# Substitutions in a minibinder against superoxide dismutase

The target is superoxide dismutase: MRELIEILKEAREELVTPTLTYKNTDLAPVMSKESMDYHFGKLAKGYAKRYNAGEGDDRFNKNGHTLHALFFPQFKKPQGANSPKGQIEAFIKSKFGSYDDLKQEMKEEAMKIQGSGWIFLNNSGNIETIKNHDITGNPKRIIILIDWWEHVWALDYQADKGKYFDNIWRLFDWNVISQRLY

The starting binder, and first template, is: MNKELFRDAFERFKKAVDNPALFNGEKGNAFMILQVRGSPEKRKAWSKLLDELLKGKITAKELLKKLQ

A model of the two together, with the target as the first chain:
């Protein structure tokens, strides 16, 4: 009894990297295959792998996994114009006045971040930031999550994090984001 | 490779190595930035070093000594 339970689940929940609905080549030119191979294939998977093996800092690995598991499933192959529709559109208009106003407000707050972190829109209509991977509160409140670690833009945008920010909106799967509202 | 951005990332990593307020994972973040600013050859060659650092099997100081 104790030995089987000990072997299978002693003090450690297994983290599973999500299976994406798109290929690592599909987010180009917004995120290149090279960036996806590194960011998703190496870094994001690495957080779960280290945590599951009990290697390194458990909070850092668990939180890094959680944020990247929210980040990558938000995306789909980029289309030309990509605007929110339905429930998420109404939510954005109610809280910010327009989709363009939301993007501008989030950009202004992201540019204030010193160092590495994340910026997100929560399900109450507020913009919040995360230092490093230091999640505070319930991560289920996150509806739009943008990675603000330099590794996310370095390969494709060099130093131009503003261009990265402007382009990432083309990737959002608004069906996925709308499901996060409620 | 942008040599100015790489040099800046290297100096930031050196500062992180000596910062007692940073966790191993945060020092790992500084190294990730250095790694992605490097050439493709450096990114590949340093992949094991990143893994060992984030696993806690080497220190950031030991890693810094290995860089060149």
């Amino acid at each position: 009894m104790r030995e089987l339970i000990e072997i299978l689940k002693e003090a450690r929940e297994e983290l599973v990297t999500p299976t994406l609905t798109y290929k690592n080549t599909d987010l180009a030119p917004v995120m290149s295959k090279e960036s996806m191979d590194y960011h998703f294939g190496k870094l994001a998977k690495g957080y779960a792998k280290r945590y599951n093996a009990g290697e390194g800092d458990d909070r850092f690995n668990k939180n890094g996994h959680t944020l990247h598991a929210l980040f990558f499933p938000q995306f789909k192959k980029p289309q030309g114009a990509n605007s929110p529709k339905g429930q998420i559109e109404a939510f954005i208009k109610s809280k910010f006045g327009s989709y363009d106003d939301l993007k501008q407000e989030m950009k202004e707050e992201a540019m204030k971040i010193q160092g590495s972190g994340w910026i997100f829109l929560n399900n109450s209509g507020n913009i919040e930031t995360i230092k490093n991977h230091d999640i505070t509160g319930n991560p289920k409140r996150i509806i739009i999550l943008i990675d603000w670690w330099e590794h996310v833009w370095a390969l494709d945008y060099q130093a131009d994090k503003g261009k990265y920010f402007d382009n990432i909106w083309r990737l959002f799967d608004w069906n996925v984001i709308s499901q996060r509202l409620y | 490779m942008n040599k100015e951005l790489f040099r800046d990332a290297f100096e930031r990593f050196k500062k992180a190595v000596d910062n007692p307020a940073l966790f191993n994972g945060e020092k790992g973040n500084a190294f990730m930035i250095l790694q992605v600013r490097g050439s493709p050859e450096k990114r590949k060659a340093w992949s094991k070093l990143l893994d060992e650092l984030l696993k806690g099997k080497i220190t950031a100081k030991e890693l810094l000594k290995k860089l060149q």

All structures and outcomes here come from computational predictions of the interface, not from measurements.

## The rim near target Trp149 and Arg50

The first design combines Asn29Ile, Ser47Glu and Leu50Ile. On binder helix 2, Asn29 rests against target Trp149. On helix 3, Ser47 hydrogen-bonds to target Lys42, and Leu50 grazes target Tyr38, Lys42 and Leu43. The predicted consequence for complex formation is a large loss. No reliable binding mode emerges, so lost polar interactions are only a possible cause.

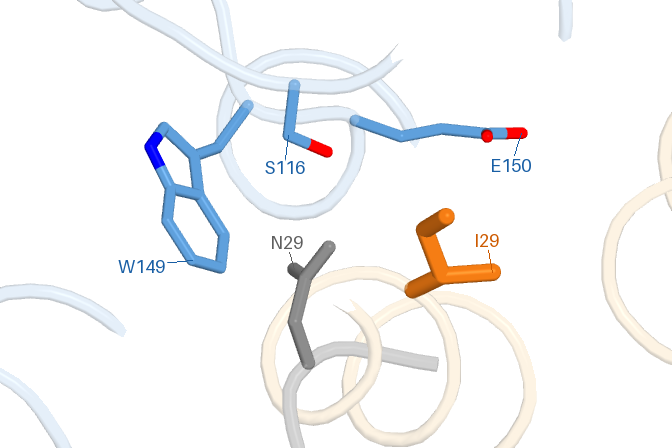
Asn29Ile overlaid on the template's pose near target Ser116, Trp149 and Glu150, with the old side chain gray, the new one orange and target residues blue. Throughout, dashed lines are the polar contacts of just the one model drawn; a bond that most other predictions lack is treated as absent in the text.

Next come Arg12Ala, Leu54Gln and Lys55Ile. Arg12, on binder helix 1, forms a salt bridge with target Glu150. Binder Leu54 and Lys55 lean on target Arg50, and the lysine also meets target Glu55 and the Gly56 backbone. This complex is expected to form less readily. Its geometry is uncertain, but alanine cannot keep the salt bridge, which may contribute.

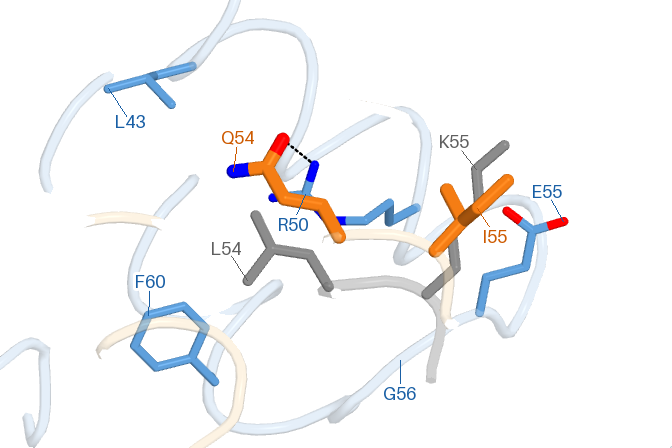
Lys55Ile and Leu54Gln near target Arg50, Glu55 and Gly56.

Gly25Val, Asn29His and Leu54Trp alter a faint contact with target Phe60 and the packing against target Trp149 and Arg50, respectively. The computed change in binding is a steep decrease. The binder cannot be placed with confidence; all three side chains grow, so crowding is plausible.

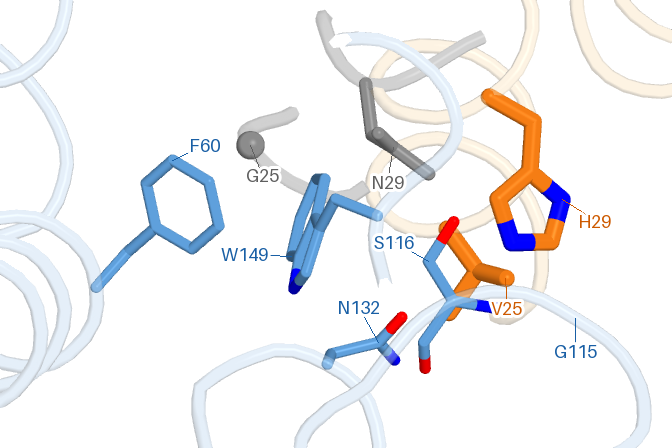
Asn29His and Gly25Val overlaid on the template's pose near target Phe60, Asn132 and Trp149.

## Around target Tyr38 and Gln158

Gln35Leu replaces a helix 2 residue that both lies against target Tyr38 and hydrogen-bonds to it. In the model, this variant looks like a far better binder, and it becomes the template. Leu35 only brushes the tyrosine, while binder Val36 gains packing against target Leu155, and binder Arg37 against target Gln158. Leucine favors helices and has no amide to desolvate, so it may let this stretch settle better despite the lost hydrogen bond.

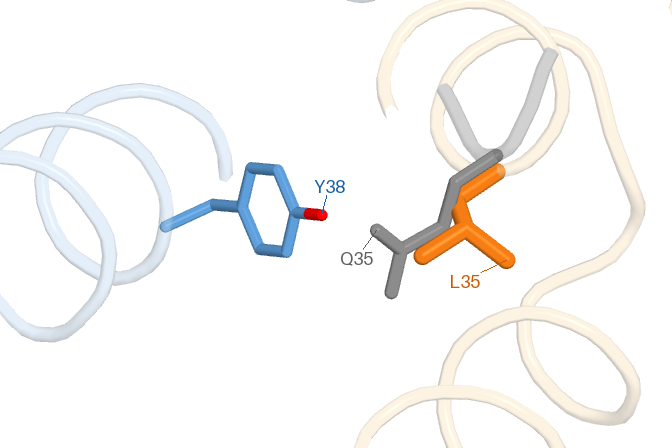
Gln35Leu beside target Tyr38.

On that template, Leu5Ile is paired with Arg43Val. Binder Leu5, in helix 1, lies on target loop residues Gln158 and Ala159, while binder Arg43, in helix 3, forms a salt bridge with target Glu34. Incorporating both is predicted to reduce affinity sharply, with no dependable structure. The missing charge and two beta-branched residues in helices are both suspects.

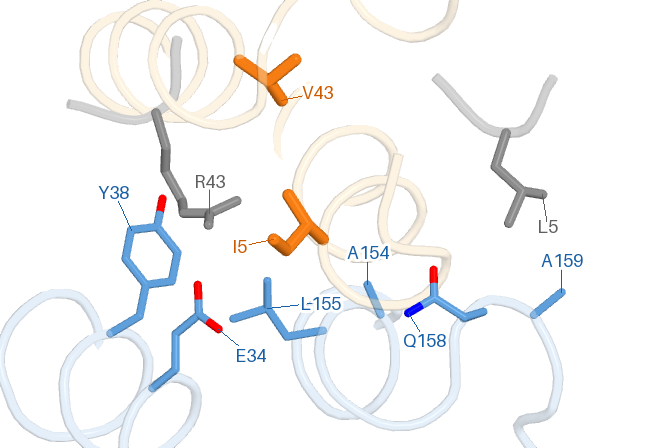
Arg43Val and Leu5Ile overlaid on the template's pose near target Glu34, Gln158 and Ala159.

Another design carries Asn2Ile, Leu5Phe and Asn29Leu. Binder Asn2 skims target Gln158, where binder Leu5 also sits, and binder Asn29 now hydrogen-bonds to target Ser116 besides touching Trp149. Complex formation suffers a large predicted loss. There is no trustworthy pose to inspect, though leucine cannot supply that side-chain hydrogen bond and phenylalanine may fit the loop poorly.

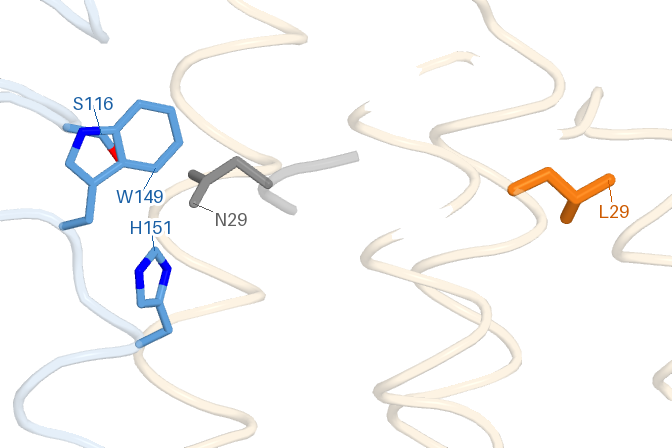
Asn29Leu overlaid on the template's pose near target Ser116, Trp149 and His151.

## The charged contacts and the face of helix 2

Leu54Asp puts a carboxylate where binder leucine rests against target Arg50. The complex is expected to form much less readily, and no clear docking emerges. An opposite charge nearby is apparently not enough: in this template, aspartate may give up packing without being positioned for a salt bridge.

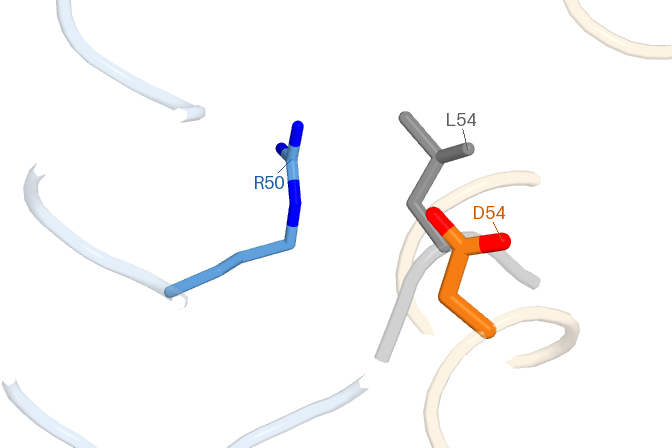
Leu54Asp overlaid on the template's pose beside target Arg50.

Arg12Lys, Glu26Arg and Met32Arg go in together. The original residues respectively pair with target Glu150, hydrogen-bond to target Asn132 and nestle against target Leu43. Computed binding shows a large decrease, with no settled pose. Placing a charge against a nonpolar leucine could be costly, but this design cannot separate that from the other changes.

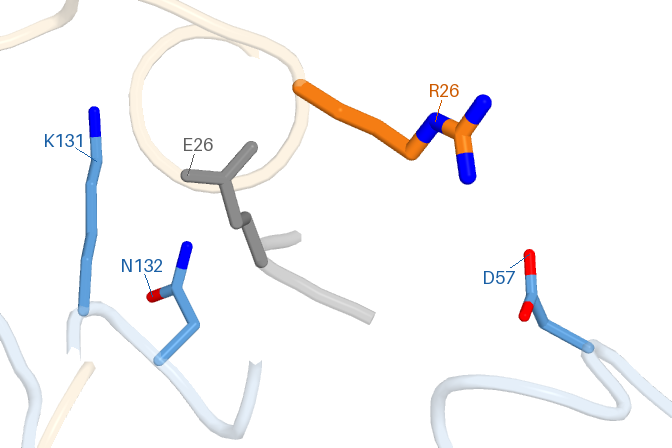
Glu26Arg overlaid on the template's pose near target Asp57, Lys131 and Asn132.

Gly25Phe, Glu26Thr and Val36Leu all lie on helix 2. Binder Gly25 just reaches target Phe60, binder Glu26 bonds to target Asn132, and binder Val36 sits among target Tyr38, His151, Ala154 and Leu155. The modelled variant looks like a far worse binder than the template. Its placement is unresolved; leucine's shape may not suit that pocket, or the other two substitutions may be responsible.

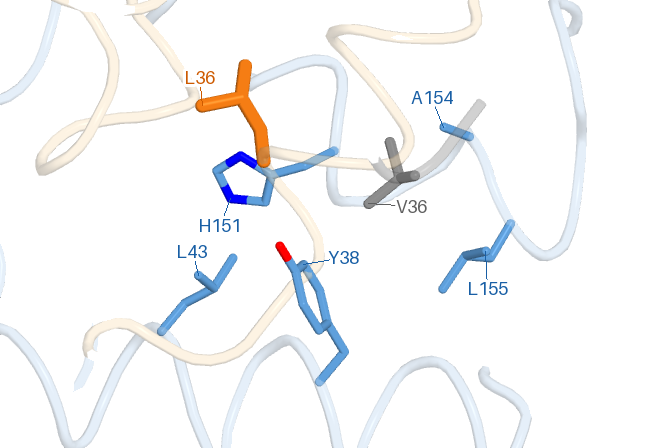
Val36Leu overlaid on the template's pose among target Tyr38, His151, Ala154 and Leu155.

Arg43Gln changes only the binder's salt-bridge partner for target Glu34. Incorporating it is predicted to reduce affinity greatly. No convincing complex results. Glutamine is polar but shorter and neutral, which suggests that this position needs arginine's charge, its reach or both.

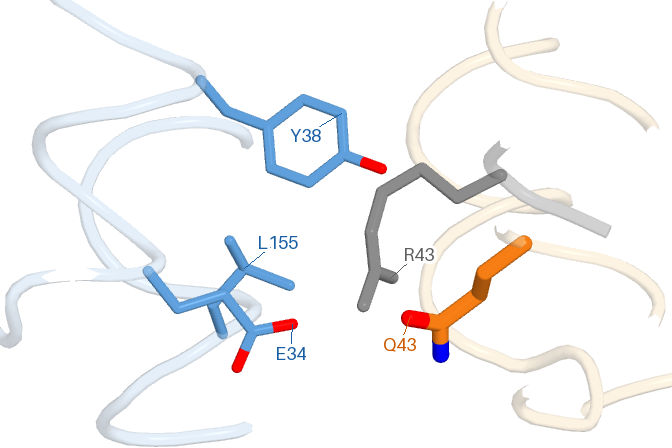
Arg43Gln near target Glu34, Tyr38 and Leu155.

Asn29Asp, Leu35Lys and Leu53Tyr follow. Binder Asn29 contacts target Ser116 and Trp149, binder Leu35 lightly touches target Tyr38, and binder Leu53 has no consistent partner. The predicted effect on complex formation is a large loss, leaving the arrangement uncertain. The two new charges may be expensive to desolvate, and the aspartate may also be repelled by target Glu150.

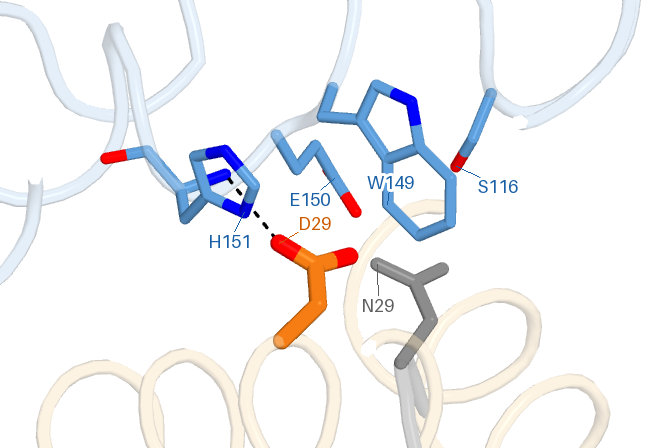
Asn29Asp near target Ser116, Trp149, Glu150 and His151.

## Helix 1 opposite target Glu150

Arg12Glu reverses the charge of the binder residue paired with target Glu150. The complex is expected to form far less readily. No reliable pose is available, but replacing an attraction with two facing carboxylates is the likely cause.

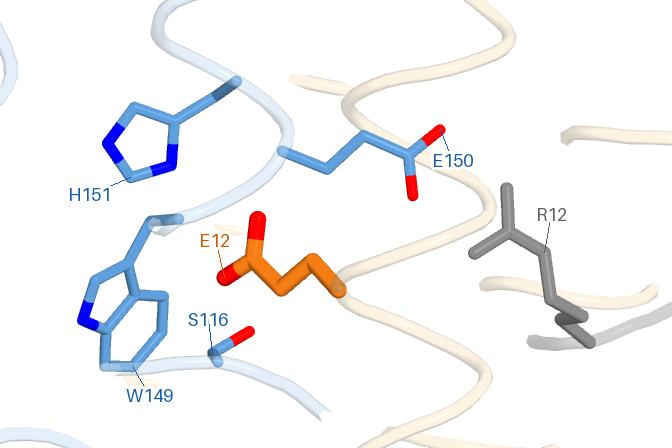
Arg12Glu overlaid on the template's pose near target Trp149, Glu150 and His151.

Arg12Lys, this time alone, keeps a positive charge at the same salt bridge. The computed change in binding is a large decrease, again without a well-defined complex. Charge alone seems insufficient: arginine reaches farther, and its flat guanidinium can offer a carboxylate paired hydrogen bonds. This substitution could also account for the earlier triple variant that contains it.

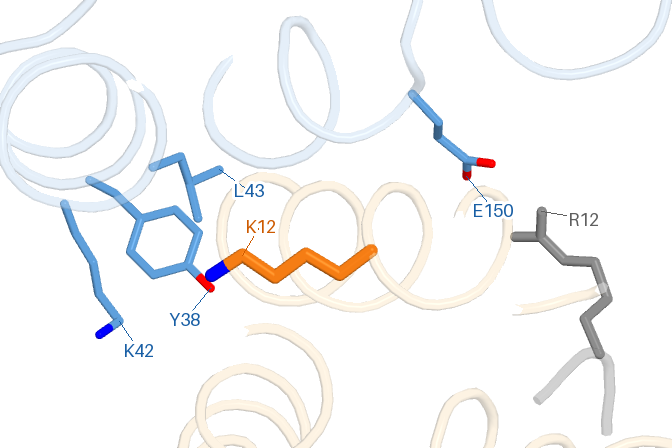
Arg12Lys overlaid on the template's pose with target Tyr38, Lys42, Leu43 and Glu150.

## Helix 3 along target Lys42 and Arg50

Leu54Asp returns, now with Leu50Tyr. In the template, binder Leu50 makes only glancing contact with target Tyr38 and Leu43, and binder Leu54 lies against target Arg50. This variant looks like a better binder in the prediction, and both substitutions join Leu35 in the template.

Binder Tyr50 lies against target Lys42, and binder Asp54 forms a salt bridge with target Arg50. Contacts also shift farther away. Binder Phe23 meets target Asp57, binder Glu26 moves from target Asn132 to Phe60, and binder Asn29 switches its hydrogen bond from target Ser116 to Tyr47. Since Leu54Asp alone fares badly on the same template, the tyrosine makes the difference, perhaps by reseating the binder so that the aspartate can pair. Leu50Tyr is not tested alone, so the aspartate's own contribution is unknown.

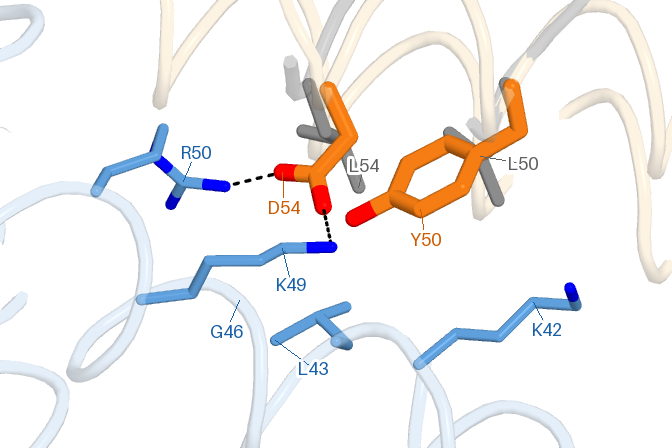
Leu54Asp and Leu50Tyr near target Lys42, Lys49 and Arg50, with the old binder overlaid on the new pose.

## The middle of helix 2

Val36Gly removes a binder side chain that, in this template, rests on target Tyr38. Incorporating it is expected to reduce affinity severely, and the binder has no clear placement. Glycine probably leaves a gap in the interface and makes the helix less stable.

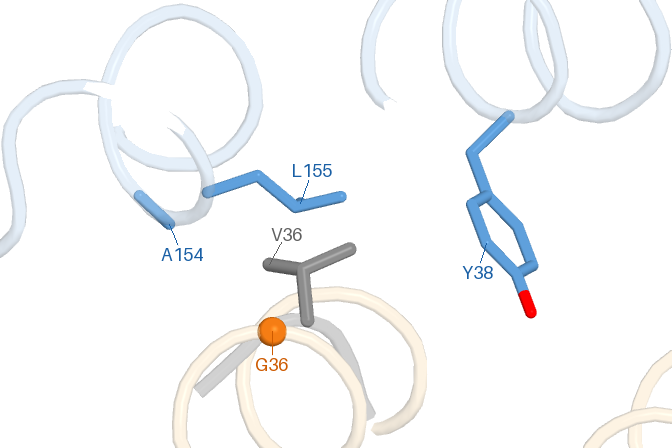
Val36Gly near target Tyr38, Ala154 and Leu155.

Ile33Asn puts a polar side chain where binder isoleucine presses against target Glu150 and His151. The consequence for complex formation is a large computed loss, with no credible pose. Even beside polar target residues, this position seems to need nonpolar bulk that can cover their carbon atoms.

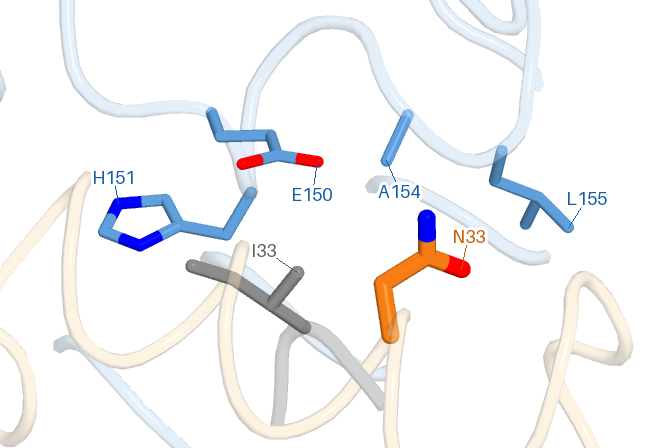
Ile33Asn overlaid on the template's pose near target Glu150, His151 and Ala154.

## The loop before helix 2, the pocket and the basic edge

Phe23Met comes with Gly25Asp. Binder Phe23, in a loop, lies on target Asp57 and Phe60, while binder Gly25 scarcely reaches target Arg50 and Phe60. The complex is predicted to form less readily. Met23 keeps only the Asp57 contact. Asp25 touches target Phe60, forms a salt bridge with Arg50 and hydrogen-bonds to Asn61, and binder Met32 picks up target Lys42. These added contacts do not explain the decline; lost aromatic packing or the cost of desolvating aspartate might outweigh them.

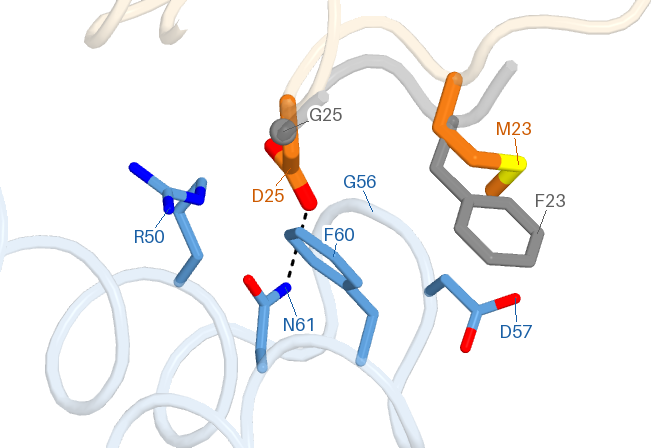
Gly25Asp and Phe23Met near target Arg50, Asp57, Phe60 and Asn61.

Phe23Ser, Val36Ile and Lys55Asp are made on the same template. Binder Phe23 contacts target Asp57 and Phe60, binder Val36 contacts target Tyr38, and binder Lys55 now only grazes target Lys49 and Glu55. The computed change in binding is an increase, and all three are kept. Ser23 retains little contact, but Ile36 fits against target Tyr38, His151, Ala154 and Leu155, and binder Asp55 forms a salt bridge with target Lys49. A fuller pocket and better charge matching are likely reasons, although no variant separates the three substitutions.

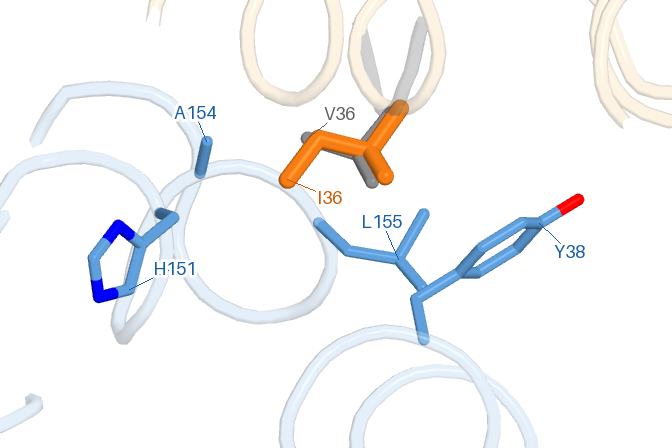
Val36Ile among target Tyr38, His151, Ala154 and Leu155.

## The interface as a whole

The best design carries Phe23Ser, Gln35Leu, Val36Ile, Leu50Tyr, Leu54Asp and Lys55Asp. It is predicted to bind far better than the start, with a confidently modelled interface.

Its sequence is: MNKELFRDAFERFKKAVDNPALSNGEKGNAFMILLIRGSPEKRKAWSKLYDELDDGKITAKELLKKLQ

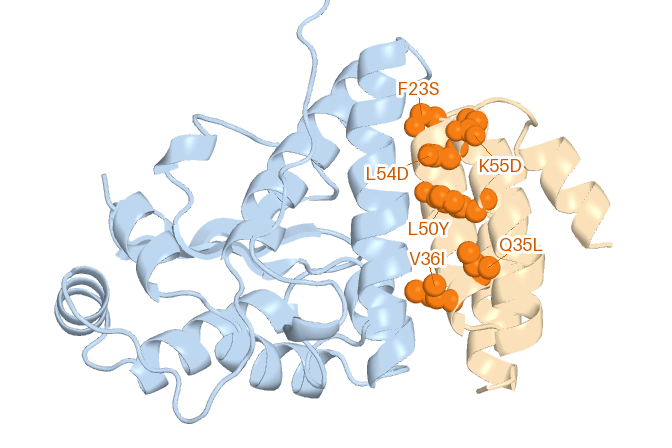
The final complex, with the target pale blue, the binder pale orange and side chains that differ from the start as orange spheres.

The predictions favor a nonpolar face on binder helix 2, made of Met32, Ile33, Leu35 and Ile36, covering the target surface around Tyr38, Leu43, His151, Ala154 and Leu155. Around it, they favor arginine at binder positions 12 and 43, paired with target Glu150 and Glu34. The best design also keeps binder Arg37 on target Glu150, Leu5 on the target's Gln158 loop, and Asn29 by target Tyr47 and Trp149, though none of these is tested alone.

On helix 3, the models favor acidic binder residues at 51, 54 and 55 facing target Lys42, Lys49 and Arg50, with binder Ser47 and Tyr50 also engaging Lys42. They argue against aspartate at binder position 54 without Tyr50, lysine or glutamate at 12, a neutral residue at 43, a polar one at 33 or 35, and glycine at 36.